Side-chain swaps in a minibinder for a phage head-tail adaptor

The target is a phage head-tail adaptor, with this sequence: MKNSKTSDMRHKVDIYEQIDVEEDDEIKTKWRYCFSIWCSIISIFREFLEYKQLAGDTLRNRLVFETHYRDDVTTRNRLVYEGKMYSISIAGDTSGKHDRIRIIAEDIEDAGA

The starting binder has this sequence: QLPEVYYYIERFKRTMKPKDFFKALDILMKMMESEDTRRALVELMQALRAAIKAKRAENEANQ

The two are predicted to dock like this:
């Protein structure tokens, strides 16, 4: 239930990295696309999205993805999923078996509200 | 910590507020996987499914 199978990895997630770019005498932080990965959304979270919709709740500040083990996604990255950019609060191997990693994405648009 | 997870699971069952579910899930997802965390996740999932069923029934009655 907690771990997704490879056949469920159908959600494309674009990984971004922070870069500093000099513009008009200033250094500005920008986010540059690095690569894409295929992920699943864990089942409990997929069902929670349904509940939020039924309850009329507008709180959409977290997604939990799983993908194959890798070490090039960290909390210093951001991700884009379905046109929205998220910060990453956790990226790592929670099982200790180097099989999959869990990525917890937090919606940064709510901070602007 | 696992007792805090169960506190928010029981709170979510009573309040049915998404924020209580979020708190339980947030703590669980940050813990290393174990049999105890798996059991708690199952209980949280069951509470969620019960809430979905109740909310669907409520919405259908209001149509």
């Amino acid at each position: 239930m907690k771990n997704s199978k490879t056949s469920d990895m159908r959600h494309k997630v674009d990984i971004y990295e922070q870069i500093d770019v000099e513009e008009d005498d200033e250094i500005k932080t920008k986010w540059r696309y690095c690569f894409s990965i295929w992920c699943s959304i864990i089942s409990i979270f997929r069902e929670f999205l349904e509940y939020k919709q039924l309850a009329g709740d507008t709180l959409r500040n977290r997604l939990v993805f799983e993908t194959h083990y890798r070490d090039d996604v960290t909390t210093r990255n951001r991700l884009v999923y379905e046109g929205k950019m998220y910060s990453i609060s956790i990226a790592g191997d929670t099982s200790g078996k180097h099989d999959r990693i869990r990525i917890i994405a937090e919606d940064i648009e709510d901070a602007g509200a | 910590q696992l007792p805090e997870v169960y506190y928010y699971i029981e709170r979510f069952k009573r309040t049915m507020k998404p924020k209580d579910f979020f708190k339980a899930l947030d703590i669980l997802m940050k813990m290393m996987e174990s049999e105890d965390t798996r059991r708690a996740l199952v209980e949280l999932m069951q509470a969620l499914r019960a809430a979905i069923k109740a909310k669907r029934a409520e919405n259908e009655a209001n149509q």

All structures and outcomes here are computed predictions rather than measurements, and real binding may differ.

What happens with K30->Y, when the binder's helix 2 lysine lies against target I90? The swap is predicted to be deleterious relative to the starting design, which remains the incumbent. The mutant cannot be placed reliably on the target, so its contacts are unknown. A slender, flexible side chain may fit this spot better than a ring.

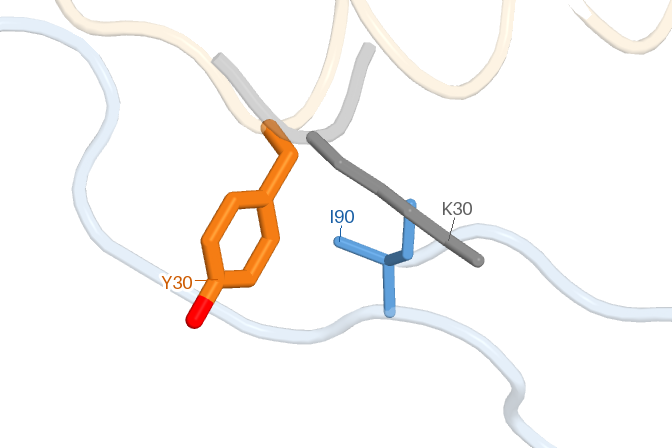
K30->Y beside target I90, with the old side chain gray, the new one orange and target residues blue, as in all the close-ups. These views use one predicted model apiece and draw its polar contacts as dashes; a bond that most other predictions lack is treated as absent in the text.

How does D26->M fare, given that this helix 2 aspartate forms a salt bridge with target R62? The mutant ranks higher and becomes the incumbent. M26 gives up the salt bridge and rests on target F45. Elsewhere, binder K55 reaches target Y51, and binder F22 leaves target L59. Covering an aromatic side chain is probably worth more here than a charge pair that must compete with water.

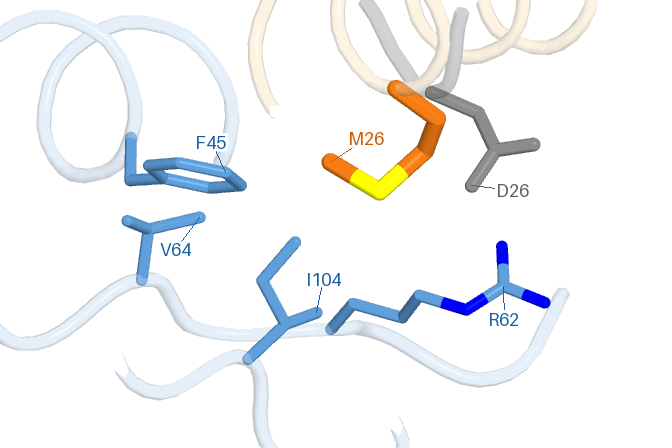
D26->M with target F45, R62, V64 and I104.

What about K55->L together with N59->Y in helix 3? K55 lies against target Y51, L54 and A55, while N59 only grazes target L54. The pair is computed to be strongly unfavorable, and no dependable bound arrangement emerges. Leucine may lack the reach of lysine, or tyrosine may crowd the end of the helix, but the two effects cannot be separated.

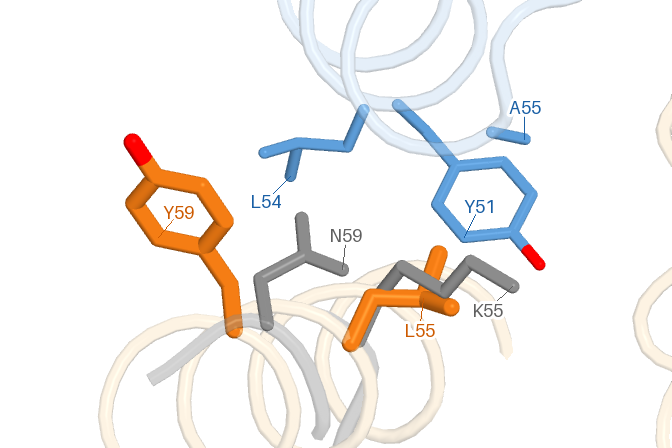
K55->L and N59->Y, overlaid on the incumbent's pose, with target Y51, L54 and A55.

What do L25->W and M45->W do? L25 in helix 2 touches target I44 and F45, and M45 in helix 3 also touches target I44. The modelled interaction gets weaker. W25 contacts target I44 and V64 but not F45, while W45 meets target F45 and E47 and hydrogen-bonds to the latter. Binder R49 loses its salt bridge to target E47, and binder M29 its packing against target R102. The large rings seem to make their contacts at their neighbors' expense.

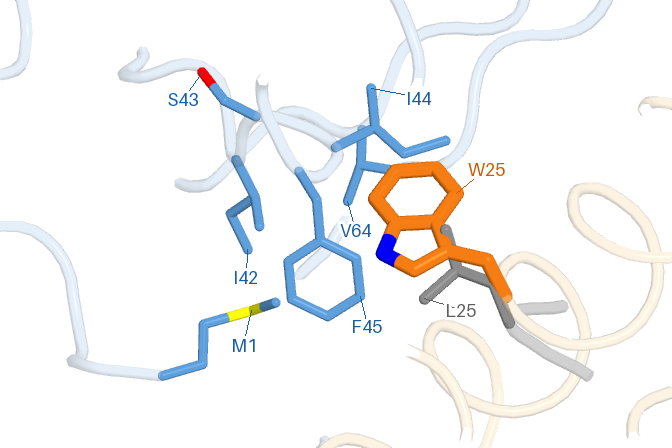
L25->W among target I42, S43, I44, F45 and V64.

And L25->Y alone, replacing the same leucine over target I44 and F45? This mutant ranks lower than the incumbent. Like tryptophan, tyrosine keeps target I44 and trades F45 for V64, and binder M29 loses a backbone hydrogen bond with target R102. A bulky ring with a polar group may sit poorly in this nonpolar patch.

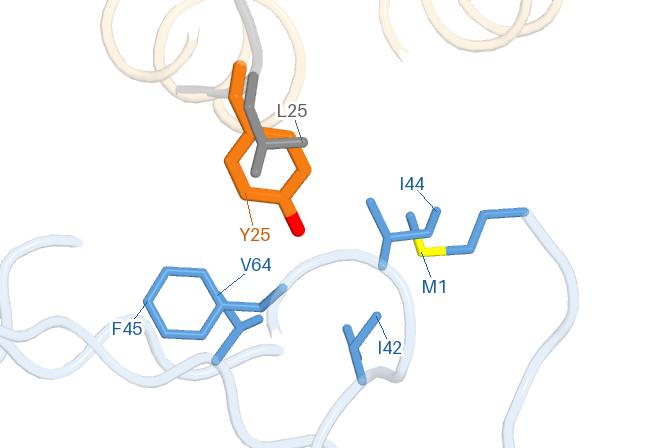
L25->Y among target I42, I44, F45 and V64.

What if F21->M accompanies L25->F in helix 2? F21 contacts target I44 and F48, and L25 contacts target I44 and F45. The combination is predicted to be about neutral, so the incumbent stays. M21 touches target F48 and Y51, while F25 spans target I44, F45, F48 and V64. Unlike the other rings tried at position 25, phenylalanine retains target F45. It may also make up for the ring removed at position 21, though neither swap is tested alone.

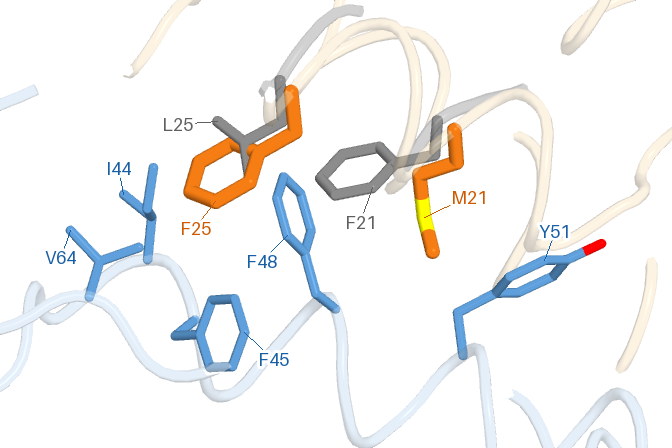
F21->M and L25->F with target I44, F45, F48, Y51 and V64.

How does helix 3 respond to L48->K and R56->G? L48 nestles against target E47, F48 and Y51, and R56 pairs with target E50 while leaning on target L54. The mutant ranks far lower and has no trustworthy placement. Possible causes include a charge forced between aromatic rings, a missing salt bridge and a glycine that loosens the helix.

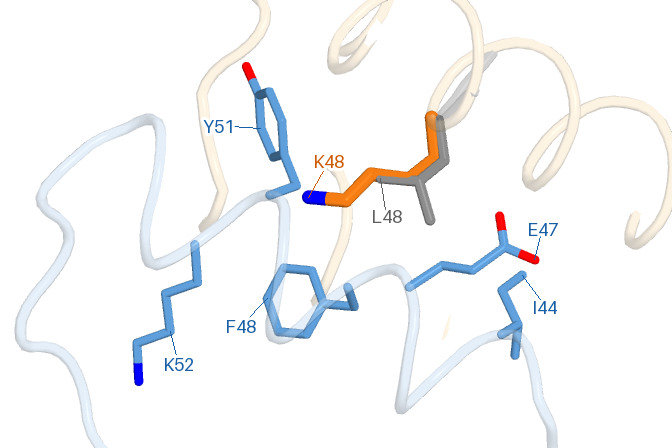
L48->K, overlaid on the incumbent's pose, with target I44, E47, F48, Y51 and K52.

What follows from F12->L, at a helix 1 residue that touches target Y51? The swap is predicted to be strongly deleterious, and the binder's position becomes uncertain. Leucine is still hydrophobic, so the size or flat face of phenylalanine probably matters, whether for meeting target Y51 or for bracing the binder's own helices.

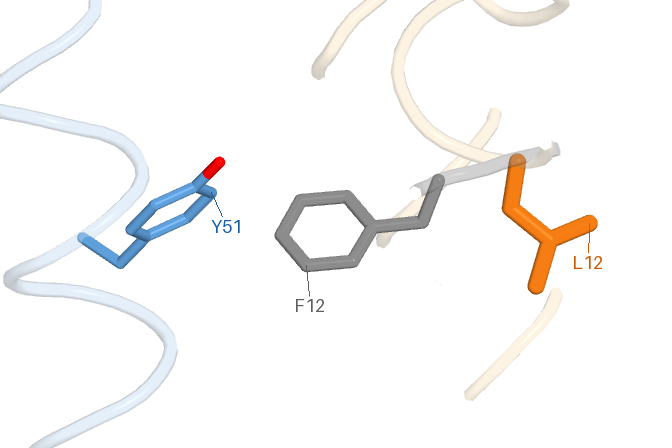
F12->L beside target Y51.

What comes of L44->M and L48->I in helix 3? Binder L44 has no consistent target contact, whereas L48 meets target E47, F48 and Y51. The modelled interaction gets stronger, and both swaps pass into the incumbent. I48 keeps the same partners, M44 brushes target I44, and binder M45 gains contact with target S43. Subtly better packing is plausible, but the contacts do not clearly explain the gain or assign it to either swap.

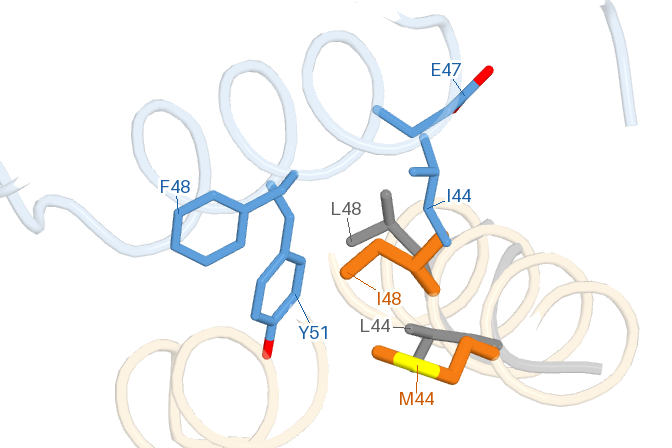
L44->M and L48->I with target I44, E47, F48 and Y51.

What is the effect of M29->Y, where the helix 2 methionine sits against target I42 and R102? It is computed to be highly unfavorable. Y29 keeps target R102 and reaches target M1, V64 and I104, but leaves I42. In the following binder loop, M32 loses its packing against target T94, and E33 loses its backbone hydrogen bond to that residue. The rigid ring may nudge the loop out of place, a cost its extra contacts do not repay.

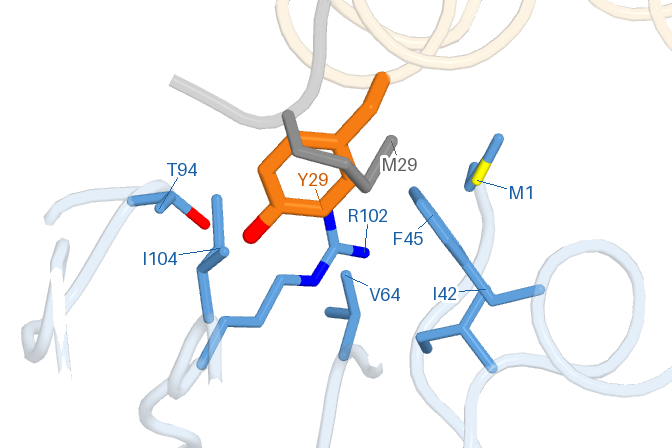
M29->Y with target M1, I42, V64, T94, R102 and I104.

How do F12->Y and F22->H fare together? F12 touches target Y51, and F22 in helix 2 lies against target F45, F48 and R62. The mutant ranks far lower. The binder shifts, neither new side chain holds a lasting target contact, and binder L25 and M29 lose their packing with target I44 and R102, respectively. Both swaps make a ring more polar, which may suit these largely nonpolar contacts poorly, but either could be responsible.

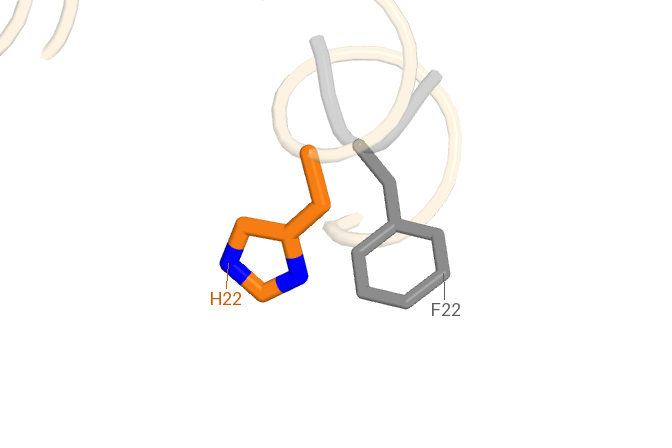
F22->H with the two binders superimposed and no target residue drawn.

What about E33->P with I52->V? The loop residue E33 hydrogen-bonds to target T94, including backbone to backbone, touches target S95 and forms a salt bridge with target R102. I52 in helix 3 contacts target E47, E50, Y51 and L54. The pair is predicted to be deleterious. P33 touches target M1 and T94 but makes none of those polar bonds, V52 no longer reaches target E47, and binder M32 leaves target T94. Proline has neither a charge nor a backbone NH, which may explain part of the cost, and the shorter valine may add to it.

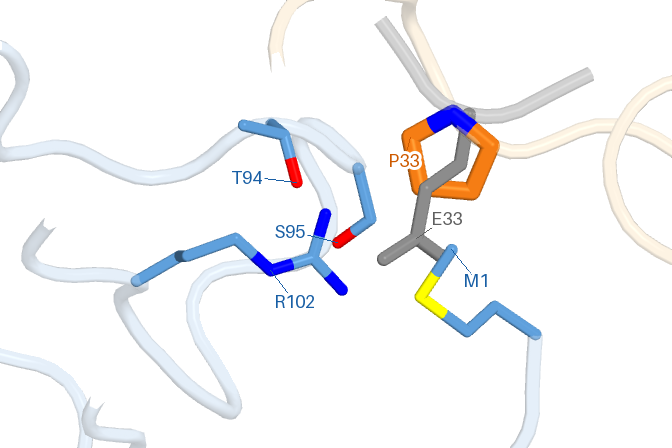
E33->P with target M1, T94, S95 and R102.

What happens when E33->A is paired with R56->P? E33 engages target T94, S95 and R102, while R56 engages target E50 and L54. The result is computed to be strongly unfavorable, with no bound geometry reliable enough to read. The swaps remove a salt-bridging side chain at each end of the interface, and proline probably distorts helix 3 as well.

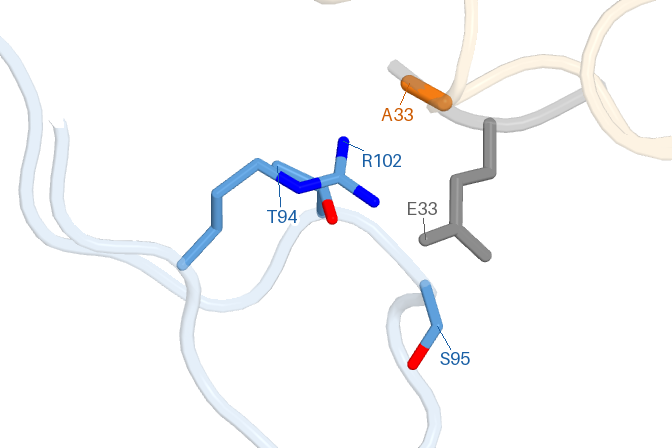
E33->A, overlaid on the incumbent's pose, with target T94, S95 and R102.

Where do F22->L and L41->V place the binder? F22 rests on target F45, F48 and R62, and L41 in helix 3 rests on target I44. The mutant ranks far higher and becomes the incumbent. L22 retains target F48 and R62 but not F45, and V41 only skims target I44. No added contact accounts for the gain. Smaller side chains may let the helices settle more comfortably, but the credit belongs to the pair.

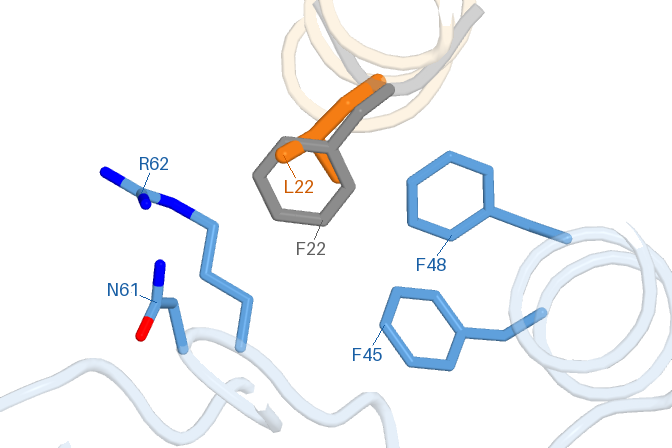
F22->L with target F45, F48, N61 and R62.

What does I52->W do to a helix 3 position surrounded by target E47, E50, Y51 and L54? The modelled interaction gets much weaker, and the prediction settles on no clear placement. Isoleucine already fits against the target helix, so there is probably too little room for an indole ring.

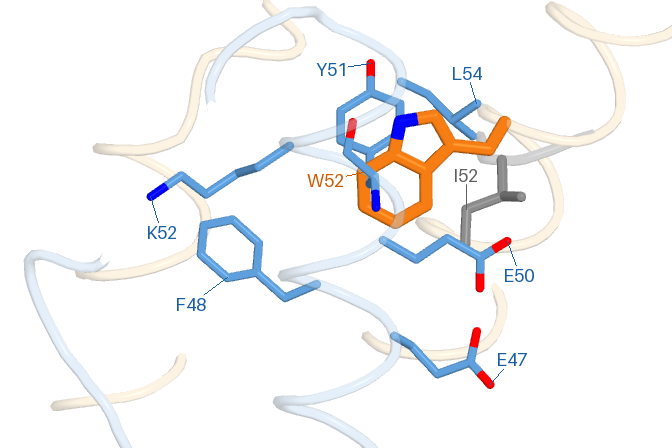
I52->W, overlaid on the incumbent's pose, with target E47, E50, Y51 and L54.

How about L22->I and M26->L in helix 2? L22 contacts target F48 and R62, and M26 contacts target F45 and R62. Together they are predicted to be strongly deleterious. The binder moves, neither new residue stays in contact with the target, and binder E33 loses packing and a hydrogen bond with target T94. Since both positions remain hydrophobic, shape is the likely issue: isoleucine branches closer to the backbone than leucine, and leucine is shorter and less pliable than methionine.

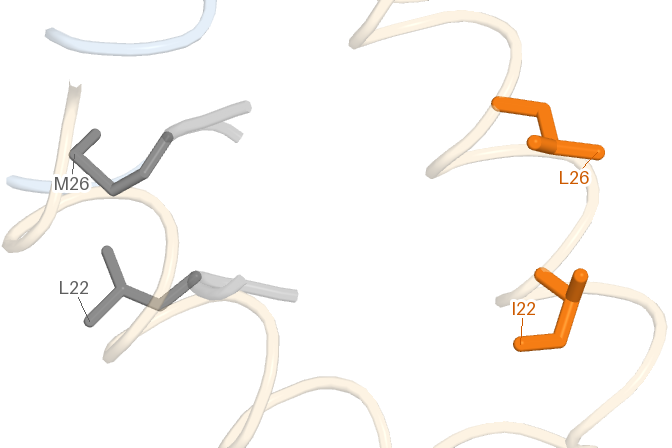
L22->I and M26->L with the two binders superimposed and no target residue drawn.

What results from L22->G and L25->A? Between them, these helix 2 leucines cover target I44, F45, F48 and R62. The mutant ranks far lower. G22 scarcely reaches target F48 and R62, and A25 keeps only target F45, although binder M26 gains target I104 and binder M29 gains target F45. The swaps probably leave the hydrophobic center underfilled, and glycine may also destabilize the helix.

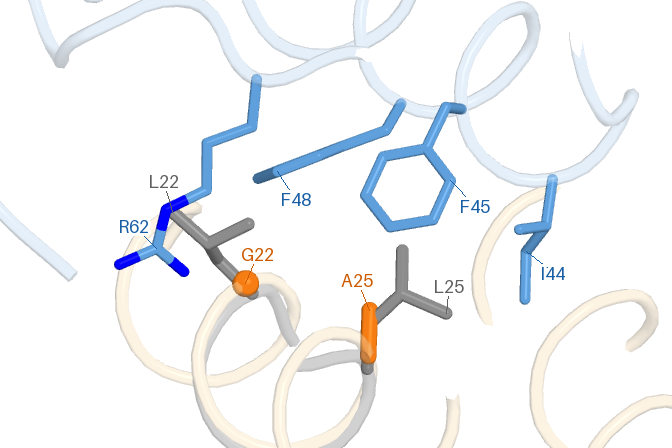
L22->G and L25->A with target I44, F45, F48 and R62.

What does M31->I change, at a binder loop residue in only glancing contact with target T94 and R102? It is computed to be highly unfavorable, and the mutant has no reliable position on the target. Such light contacts do not explain so large an effect. A beta-branched side chain might disturb the turn that positions binder M32 and E33.

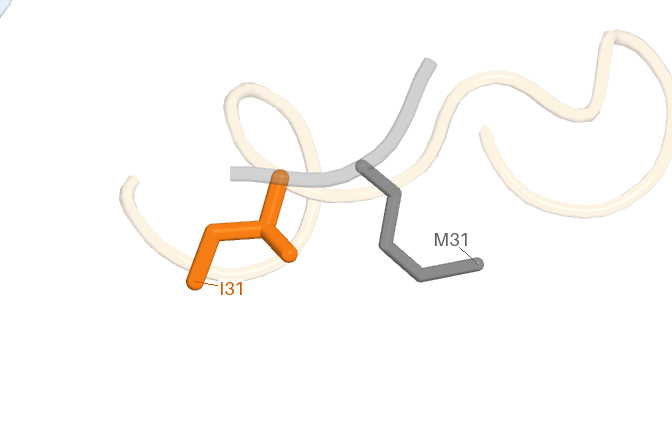
M31->I with the two binders superimposed and no target residue drawn.

The best design overall carries F22->L, D26->M, L41->V, L44->M and L48->I. It ranks far higher than the starting design, and its interface is predicted with confidence.

Its sequence is: QLPEVYYYIERFKRTMKPKDFLKALMILMKMMESEDTRRAVVEMMQAIRAAIKAKRAENEANQ

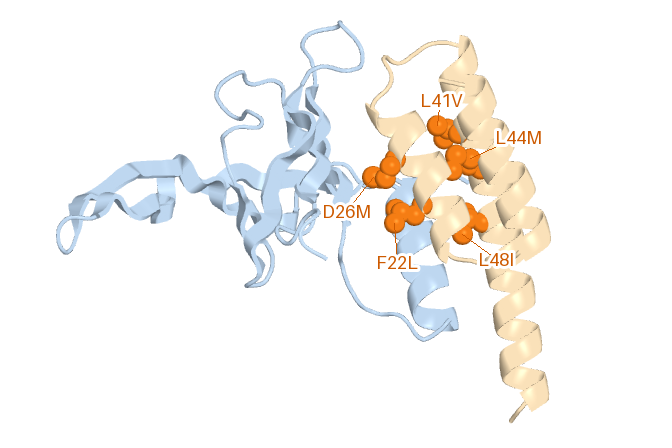
The whole final complex, with the target pale blue, the binder pale orange and side chains that differ from the start as orange spheres.

For this target, the predictions favor a close-fitting hydrophobic surface over target I44, F45, F48 and Y51. Binder helix 2 supplies P18, F21, L22, L25, M26 and M29, with methionine preferred to aspartate at 26 and to tyrosine at 29. Helix 3 adds medium-sized nonpolar side chains at M45, I48 and I52, and helix 1 offers the ring of F12 to target Y51. Binder L22 with V41, and M44 with I48, are supported only as pairs.

Around that center, the favored design keeps polar anchors: binder E33 with target T94 and R102, binder K30 with target E106, and binder R49 and R56 with target E47 and E50. Binder K55 lays its long side chain along target Y51, L54 and A55. The predictions argue against tyrosine at binder positions 25, 29 and 30, tryptophan at 52, leucine at 12 and isoleucine at 31. Paired swaps also suggest avoiding charge or very small residues in the hydrophobic center, glycine or proline within the contact helices, and loss of the glutamate at 33. Above all, they favor side chains whose shape fits without displacing their neighbors, even over larger ones that touch more of the target.